The target is DmsD, a bacterial Tat proofreading chaperone.

Target sequence: MSRTAHYAAAFNVLGICYLFPPDDDSNRAAMRLFTLPGFAQQWPCEVDDTLCLQLSRTAAAGTETLKSAWQSLFAGPGALPAPPWGSVYLDAEGLLQGDSTLALSAFLKQERLKLNTPYPEPADHIGLILFQAAVLASEMRGAAVDTTASSQHLMNWLPRYAQRLDTHGNSPFYSALTRLALTTVQSFIKA

Starting binder sequence: SKVEELKQKMKDFYGMTDKEAEEFIEEIKDDLKNKEILDAILEAADYIPENFPDLTDEERKKRLLKEIMLIIVLIQAKNFGIASRIGQ

The predicted pose of the binder on its target:
Amino acid sequence: MSRTAHYAAAFNVLGICYLFPPDDDSNRAAMRLFTLPGFAQQWPCEVDDTLCLQLSRTAAAGTETLKSAWQSLFAGPGALPAPPWGSVYLDAEGLLQGDSTLALSAFLKQERLKLNTPYPEPADHIGLILFQAAVLASEMRGAAVDTTASSQHLMNWLPRYAQRLDTHGNSPFYSALTRLALTTVQSFIKA
Amino acid sequence: SKVEELKQKMKDFYGMTDKEAEEFIEEIKDDLKNKEILDAILEAADYIPENFPDLTDEERKKRLLKEIMLIIVLIQAKNFGIASRIGQ
């Protein structure tokens, strides 16, 4: 696959890991990738060896262990320790319907993008933004790549989400996954 | 068949035994029912030895297996359509 196809695949891997529980059939190939030796060789950017090791070790712990972490971080019940929505980190008072949510809605309309998800997550859910980024990466072959989803709707809050997850999330896998997401998004914007 | 073609390439260019190739193909057999996925995997199986001639068989094998997982994710996500262009 081309480098832009590898970015699209990487964004899809990341999006799947956030949106679907790790034992879901939709997550099988993504989770299998992390258990393959040296998965980062196929990643579209360089990945720190410590990060690769943490991902592969915690993925190998099994899907039942990871499912409990996924439920705590993304599904509840109860308050999520690191809410996975952009508006929580960007808008005054952390409201889900703030100015950043309106800006993303305008972006989706301008780009003629739609979301078709089995879950009623807001469009600024980390997994859904990653799927939006994957569409833009996959459709812009050989031209200037549209980084708007990544740069304007994710990178402006992803570092804060990563820090919140590290401090409160208590999941080595999802902490490493989010550092991988940060590295991948930074590389994509700079490319 | 294209699946048997894939198995033969795995043995010829990736150093996989017959049993090793059969076990991996069985693992992904449901994914291989999608013609777009199977065609992309066959293209990757040709590309890797042509473009990385200096890799060992073991290094080529590791590269192929990871590439297969990325291809499966890419095409499944596209076909599921969680995000898509209006009018597709």

Nothing here is measured in the lab: all structures are computed, and each effect is judged from the predicted interface.

The first design carries R85->Q. In the starting binder, strand residue R85 forms salt bridges with target E111 and E139 and hydrogen-bonds to the E111 backbone. The mutant is predicted to bind far worse, so the start remains the incumbent. Q85 cannot be placed reliably, but a neutral amide probably fails to replace a positive charge beside these acidic residues.

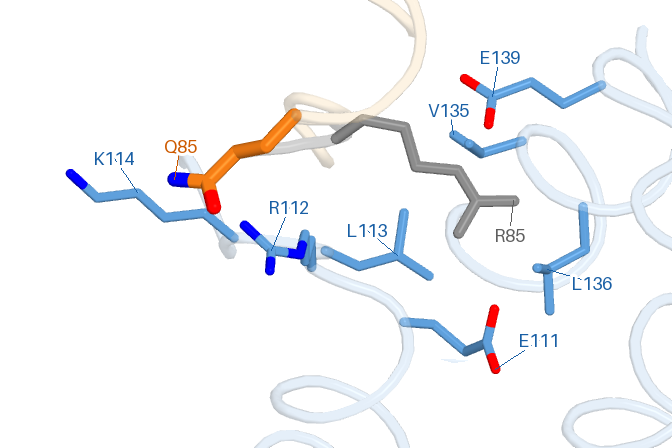
R85->Q near target E111 and E139, with the old side chain in gray, the new one in orange and target residues in blue. The close-ups each come from a single predicted structure, whose polar contacts are dashed; the description keeps to bonds found in a majority of the models.

E27->Q alters a glutamate in the binder's second helix that lies against target R32 and forms a salt bridge with it. The predicted effect is strongly negative, and E27 stays. The modelled complex is too uncertain to show new contacts. Glutamine keeps nearly the same shape, which points to the lost charge as the cause.

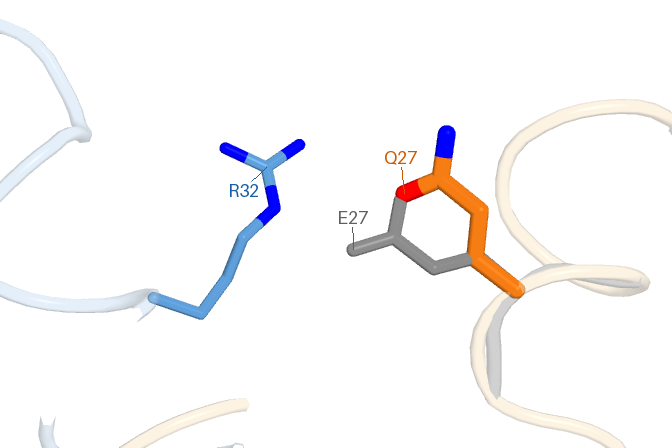
E27->Q, overlaid on the earlier pose, with target R32.

In the binder's fourth helix, I71->F replaces a side chain that rests on target M1. This design is expected to be a much weaker binder and is dropped. F71 meets target Q42 instead, and the binder shifts. Some contacts form elsewhere, but binder E27 and D31 lose their salt bridges to target R32 and R28. The ring seems hard to accommodate in the original arrangement.

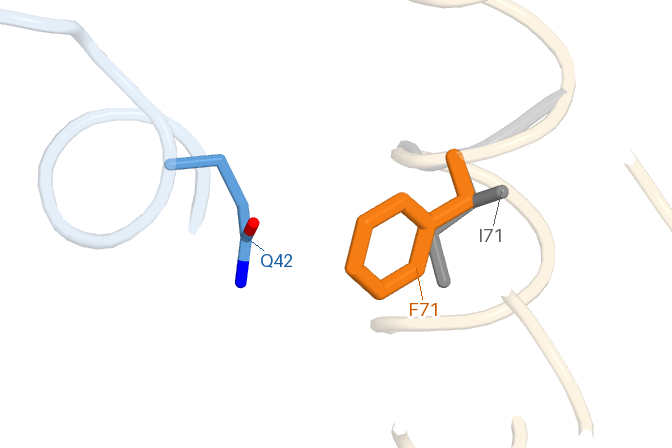
I71->F with target Q42, the old binder overlaid on the new pose.

K62->N changes a residue in the same helix that has no consistent contact with the target. The design is predicted to bind better and becomes the incumbent. N62 only grazes target P37, which hardly explains the gain. A shorter, uncharged side chain may simply sit more easily beside that loop.

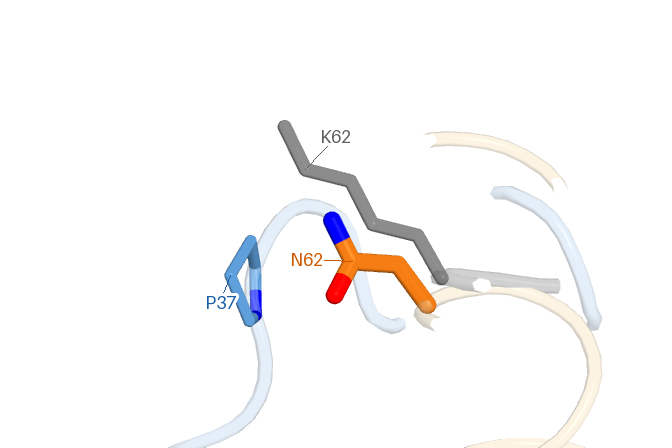
K62->N beside target P37.

With N62 in place, the next mutation is K66->F. This fourth-helix lysine lies along target L33, L36, G38, F39 and Q42, and hydrogen-bonds to Q41 and the backbone of P37 and G38. Predicted binding is about the same, and the incumbent stands. F66 keeps most of the packing but none of those hydrogen bonds, and binder E67 loses its bonds to target M1 and H6. A ring that suits the hydrophobic patch may offset these polar losses.

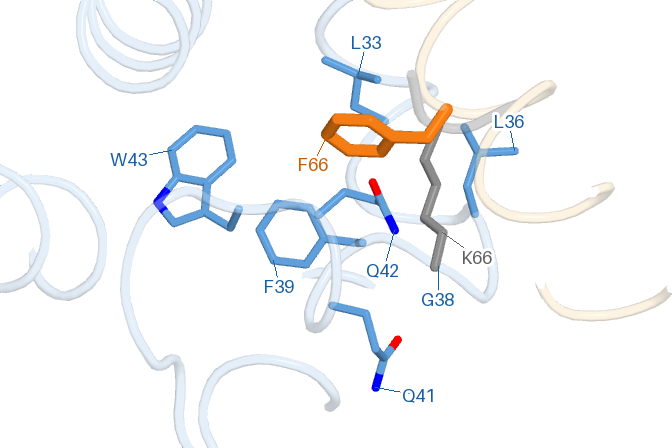
K66->F among target L33, L36, F39 and Q42.

S84->K falls in the binder's strand, where serine shares a backbone hydrogen bond with target K114. The computed effect is neutral, so the mutation is not kept. K84 makes the same bond. Strands pair through their main chains, which likely explains why so different a side chain is tolerated.

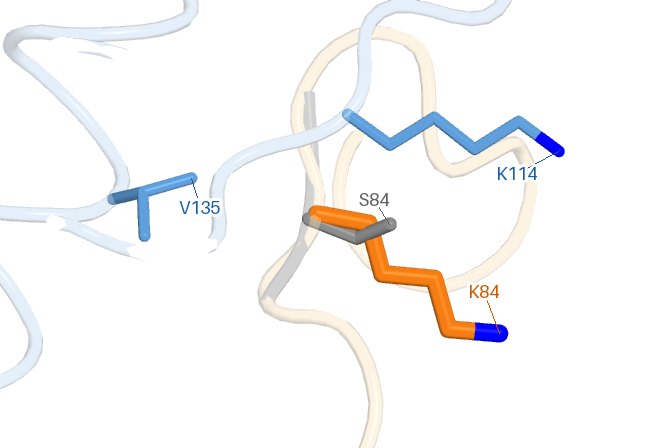
S84->K with target K114 and V135.

G81->H adds a side chain in the loop between the binder's fourth helix and its strand, where glycine lightly brushes target N116. The mutation is computed to be highly unfavorable and is discarded. H81 has similarly faint contact with N116, while neighboring binder I82 loses its packing against target L19. Glycine allows backbone angles that other residues resist, and the loop may need that freedom to seat I82.

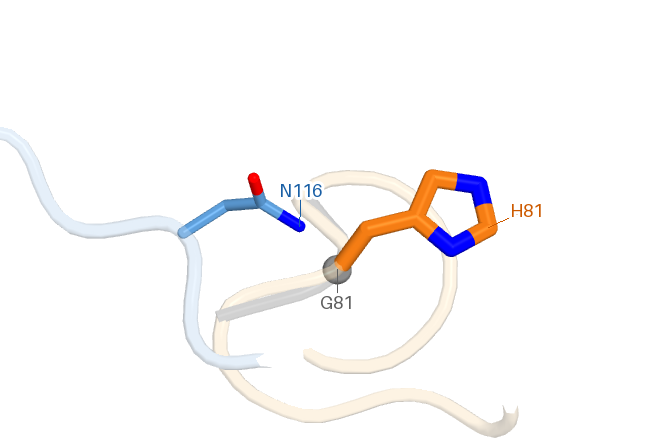
G81->H next to target N116.

Just past the strand, I86->V shortens a binder residue that leans on target R112 and K114 and makes a backbone hydrogen bond with R112. Expected binding is essentially unchanged, and I86 remains. Valine preserves all these contacts, so the extra carbon of isoleucine appears to add little.

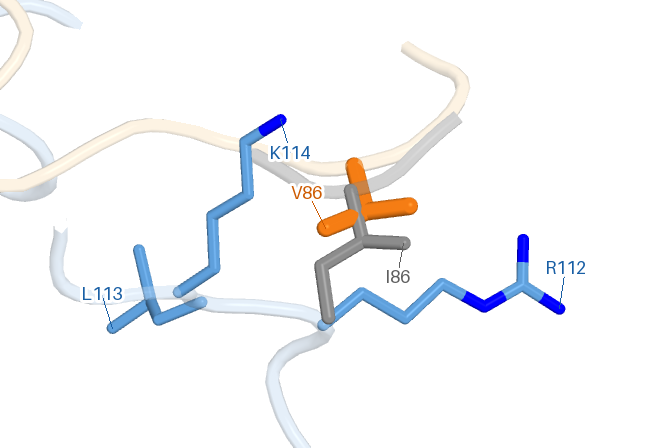
I86->V alongside target R112, L113 and K114.

R85->K revisits the binder arginine that pairs with target E111 and E139, close to the like-charged target R141. This design is predicted to bind about as well as the incumbent, which is retained. K85 keeps the salt bridge and backbone hydrogen bond to E111 and rests against target L113 and E139, though the E139 salt bridge is gone. Taken with the glutamine result, this suggests that positive charge matters more here than arginine's particular shape.

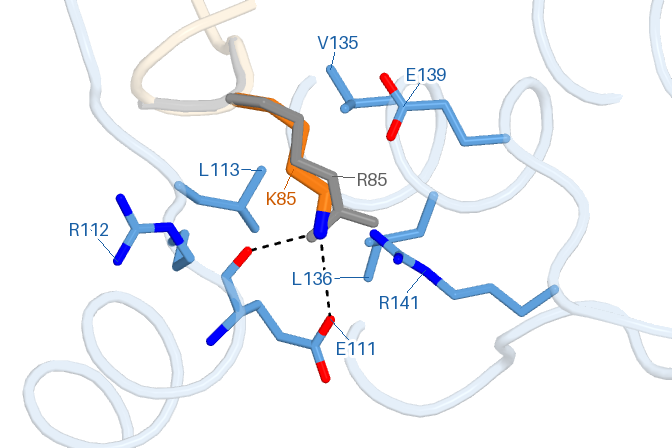
R85->K amid target E111, L113, E139 and R141.

V73->T alters a fourth-helix valine nestled among target N12, V13, A29 and A30. Much weaker binding is predicted, and valine stays. T73 still reaches V13, A29 and A30 but not N12, and binder I71 loses touch with target M1. Threonine is close to valine in size, so the likely cost is burying a hydroxyl in a mostly nonpolar pocket.

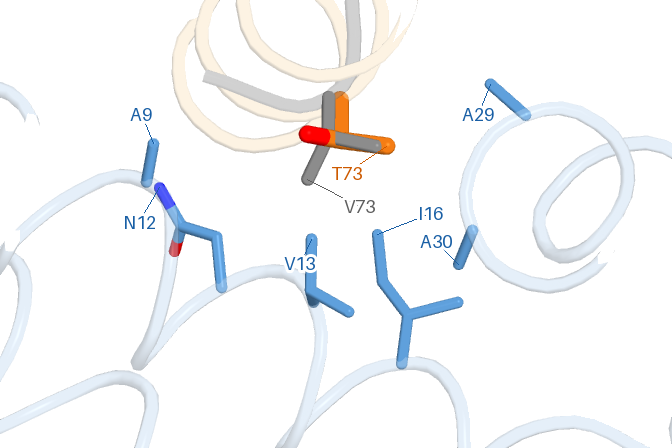
V73->T surrounded by target N12, V13, A29 and A30.

The next design carries I71->Y, at the binder isoleucine that contacts target M1. The predicted effect is negative, leaving the incumbent in place. Y71 still touches M1, and binder K66 gains a hydrogen bond to target Q42. However, binder R63 loses its bond to Q42, and binder E67 loses those to target M1 and H6. As with phenylalanine, aromatic bulk here seems to disturb polar contacts elsewhere.

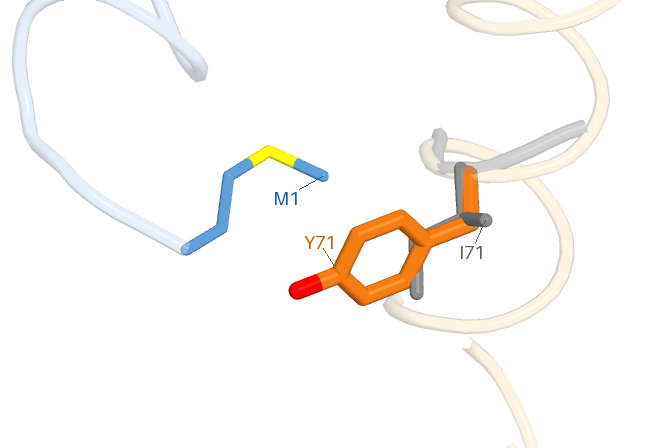
I71->Y with target M1.

K66->G removes the binder side chain that stretches across target L33, L36, F39 and Q42 and hydrogen-bonds to P37, G38 and Q41. The mutation is computed to be favorable and joins N62 in a new incumbent. G66 makes only marginal contact with L33, L36 and Q42. Its neighbors gain, however: binder R63 hydrogen-bonds to the target Q41 backbone, and binder E67 settles against target H6 and Q42. Removing bulk may let this part of the helix fit more closely than either lysine or phenylalanine allows, so a residue with many contacts can still be worth replacing.

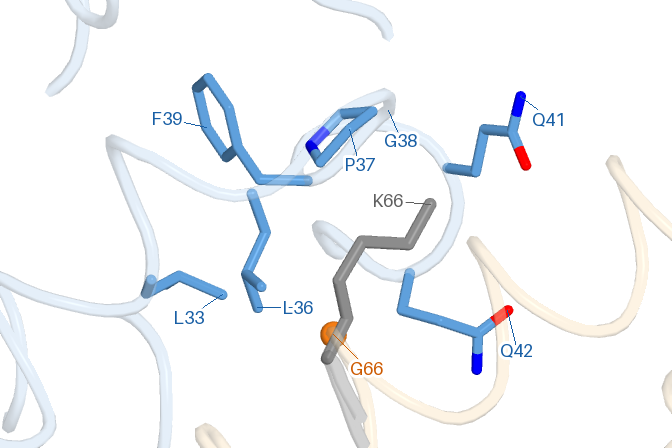
K66->G facing target L33, L36, Q41 and Q42.

One position along, E67->H replaces a glutamate that hydrogen-bonds to the target M1 backbone and to H6 and Q42, while also packing against the latter two. The design is predicted to bind far worse and is set aside. H67 touches M1 and bonds to Q42, but the bonds to M1 and H6 vanish, as do binder R63's bonds to target Q41 and Q42. A rigid ring probably cannot reproduce the network that a carboxylate supports by accepting several hydrogen bonds.

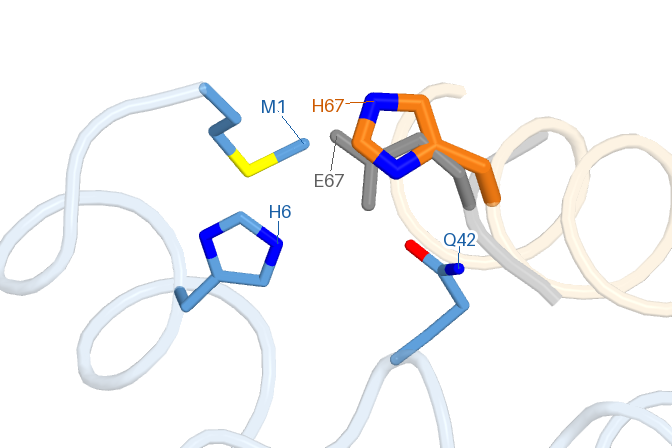
E67->H with target M1, H6 and Q42.

D31->E lengthens the acidic residue in the binder's second helix that forms a salt bridge with target R28. There is no appreciable change in predicted binding, so D31 is kept. E31 forms the same bridge, presumably because both long side chains can flex to absorb the added length.

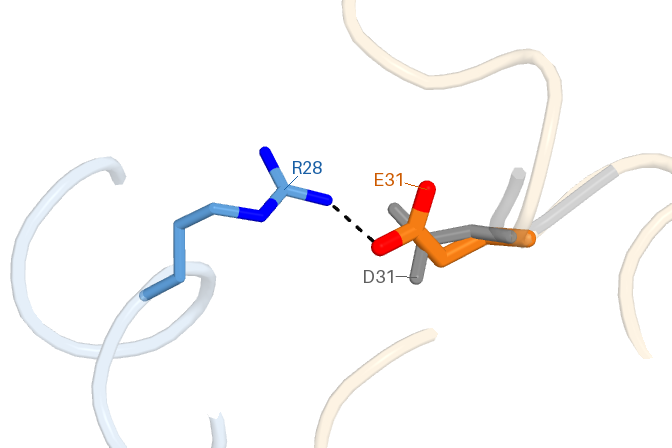
D31->E opposite target R28.

Also in the second helix, F24->I replaces a ring that just skims target R32 and L36. The predicted effect is negligible, and the incumbent holds. I24 has no persistent target contact, and binder R85 no longer rests on target L113. Position 24 appears peripheral to the interface.

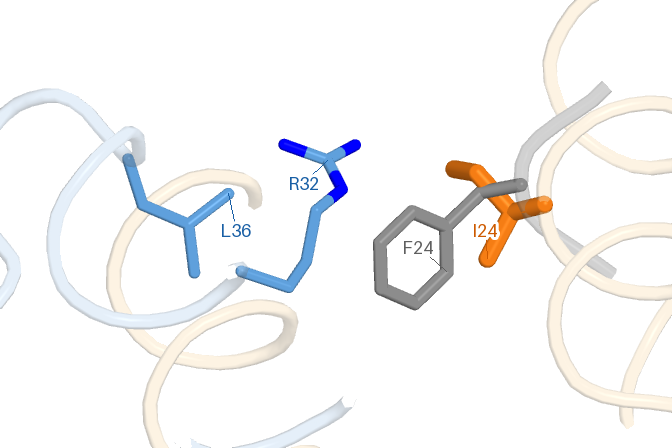
F24->I near target R32 and L36.

The best design overall combines K62->N and K66->G, and it is expected to be a far stronger binder than the start, with a confidently predicted interface.

Final binder sequence: SKVEELKQKMKDFYGMTDKEAEEFIEEIKDDLKNKEILDAILEAADYIPENFPDLTDEERKNRLLGEIMLIIVLIQAKNFGIASRIGQ

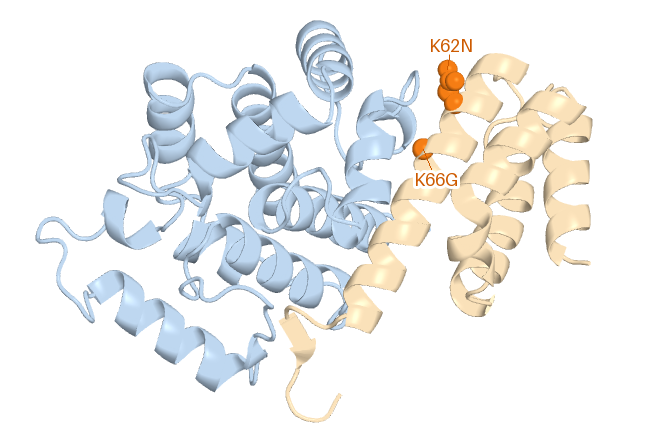
The final complex, with the target in pale blue, the binder in pale orange and the side chains that differ from the start as orange spheres.

Against DmsD, the predictions favor a binder that lays a nonpolar helix face on the target's helices. Binder M69, L70, V73 and L74 cover the surface around target A9, V13, A29 and L33. Position 73 does better with valine than with its polar counterpart, and position 71 with isoleucine than with an aromatic ring. Earlier in that helix, the models prefer asparagine at 62 and glycine at 66, with R63 and E67 supplying hydrogen bonds around target M1, H6, Q41 and Q42.

The predictions also favor matched charges: an acid at binder 27 for target R32, aspartate or glutamate at 31 for target R28, and arginine or lysine at 85 for the acidic patch at target E111 and E139. Binder residues 82 to 86 pair through their backbone with target R112, K114 and N116, with glycine preferred at 81 and hydrophobic I82 resting on target L19, F20 and F131. Binder positions 24, 84 and 86 tolerate the substitutions tried. The changes to avoid, by these predictions, are neutralizing 27 or 85, putting histidine at 67 or 81, adding aromatic bulk at 71 and burying a hydroxyl at 73.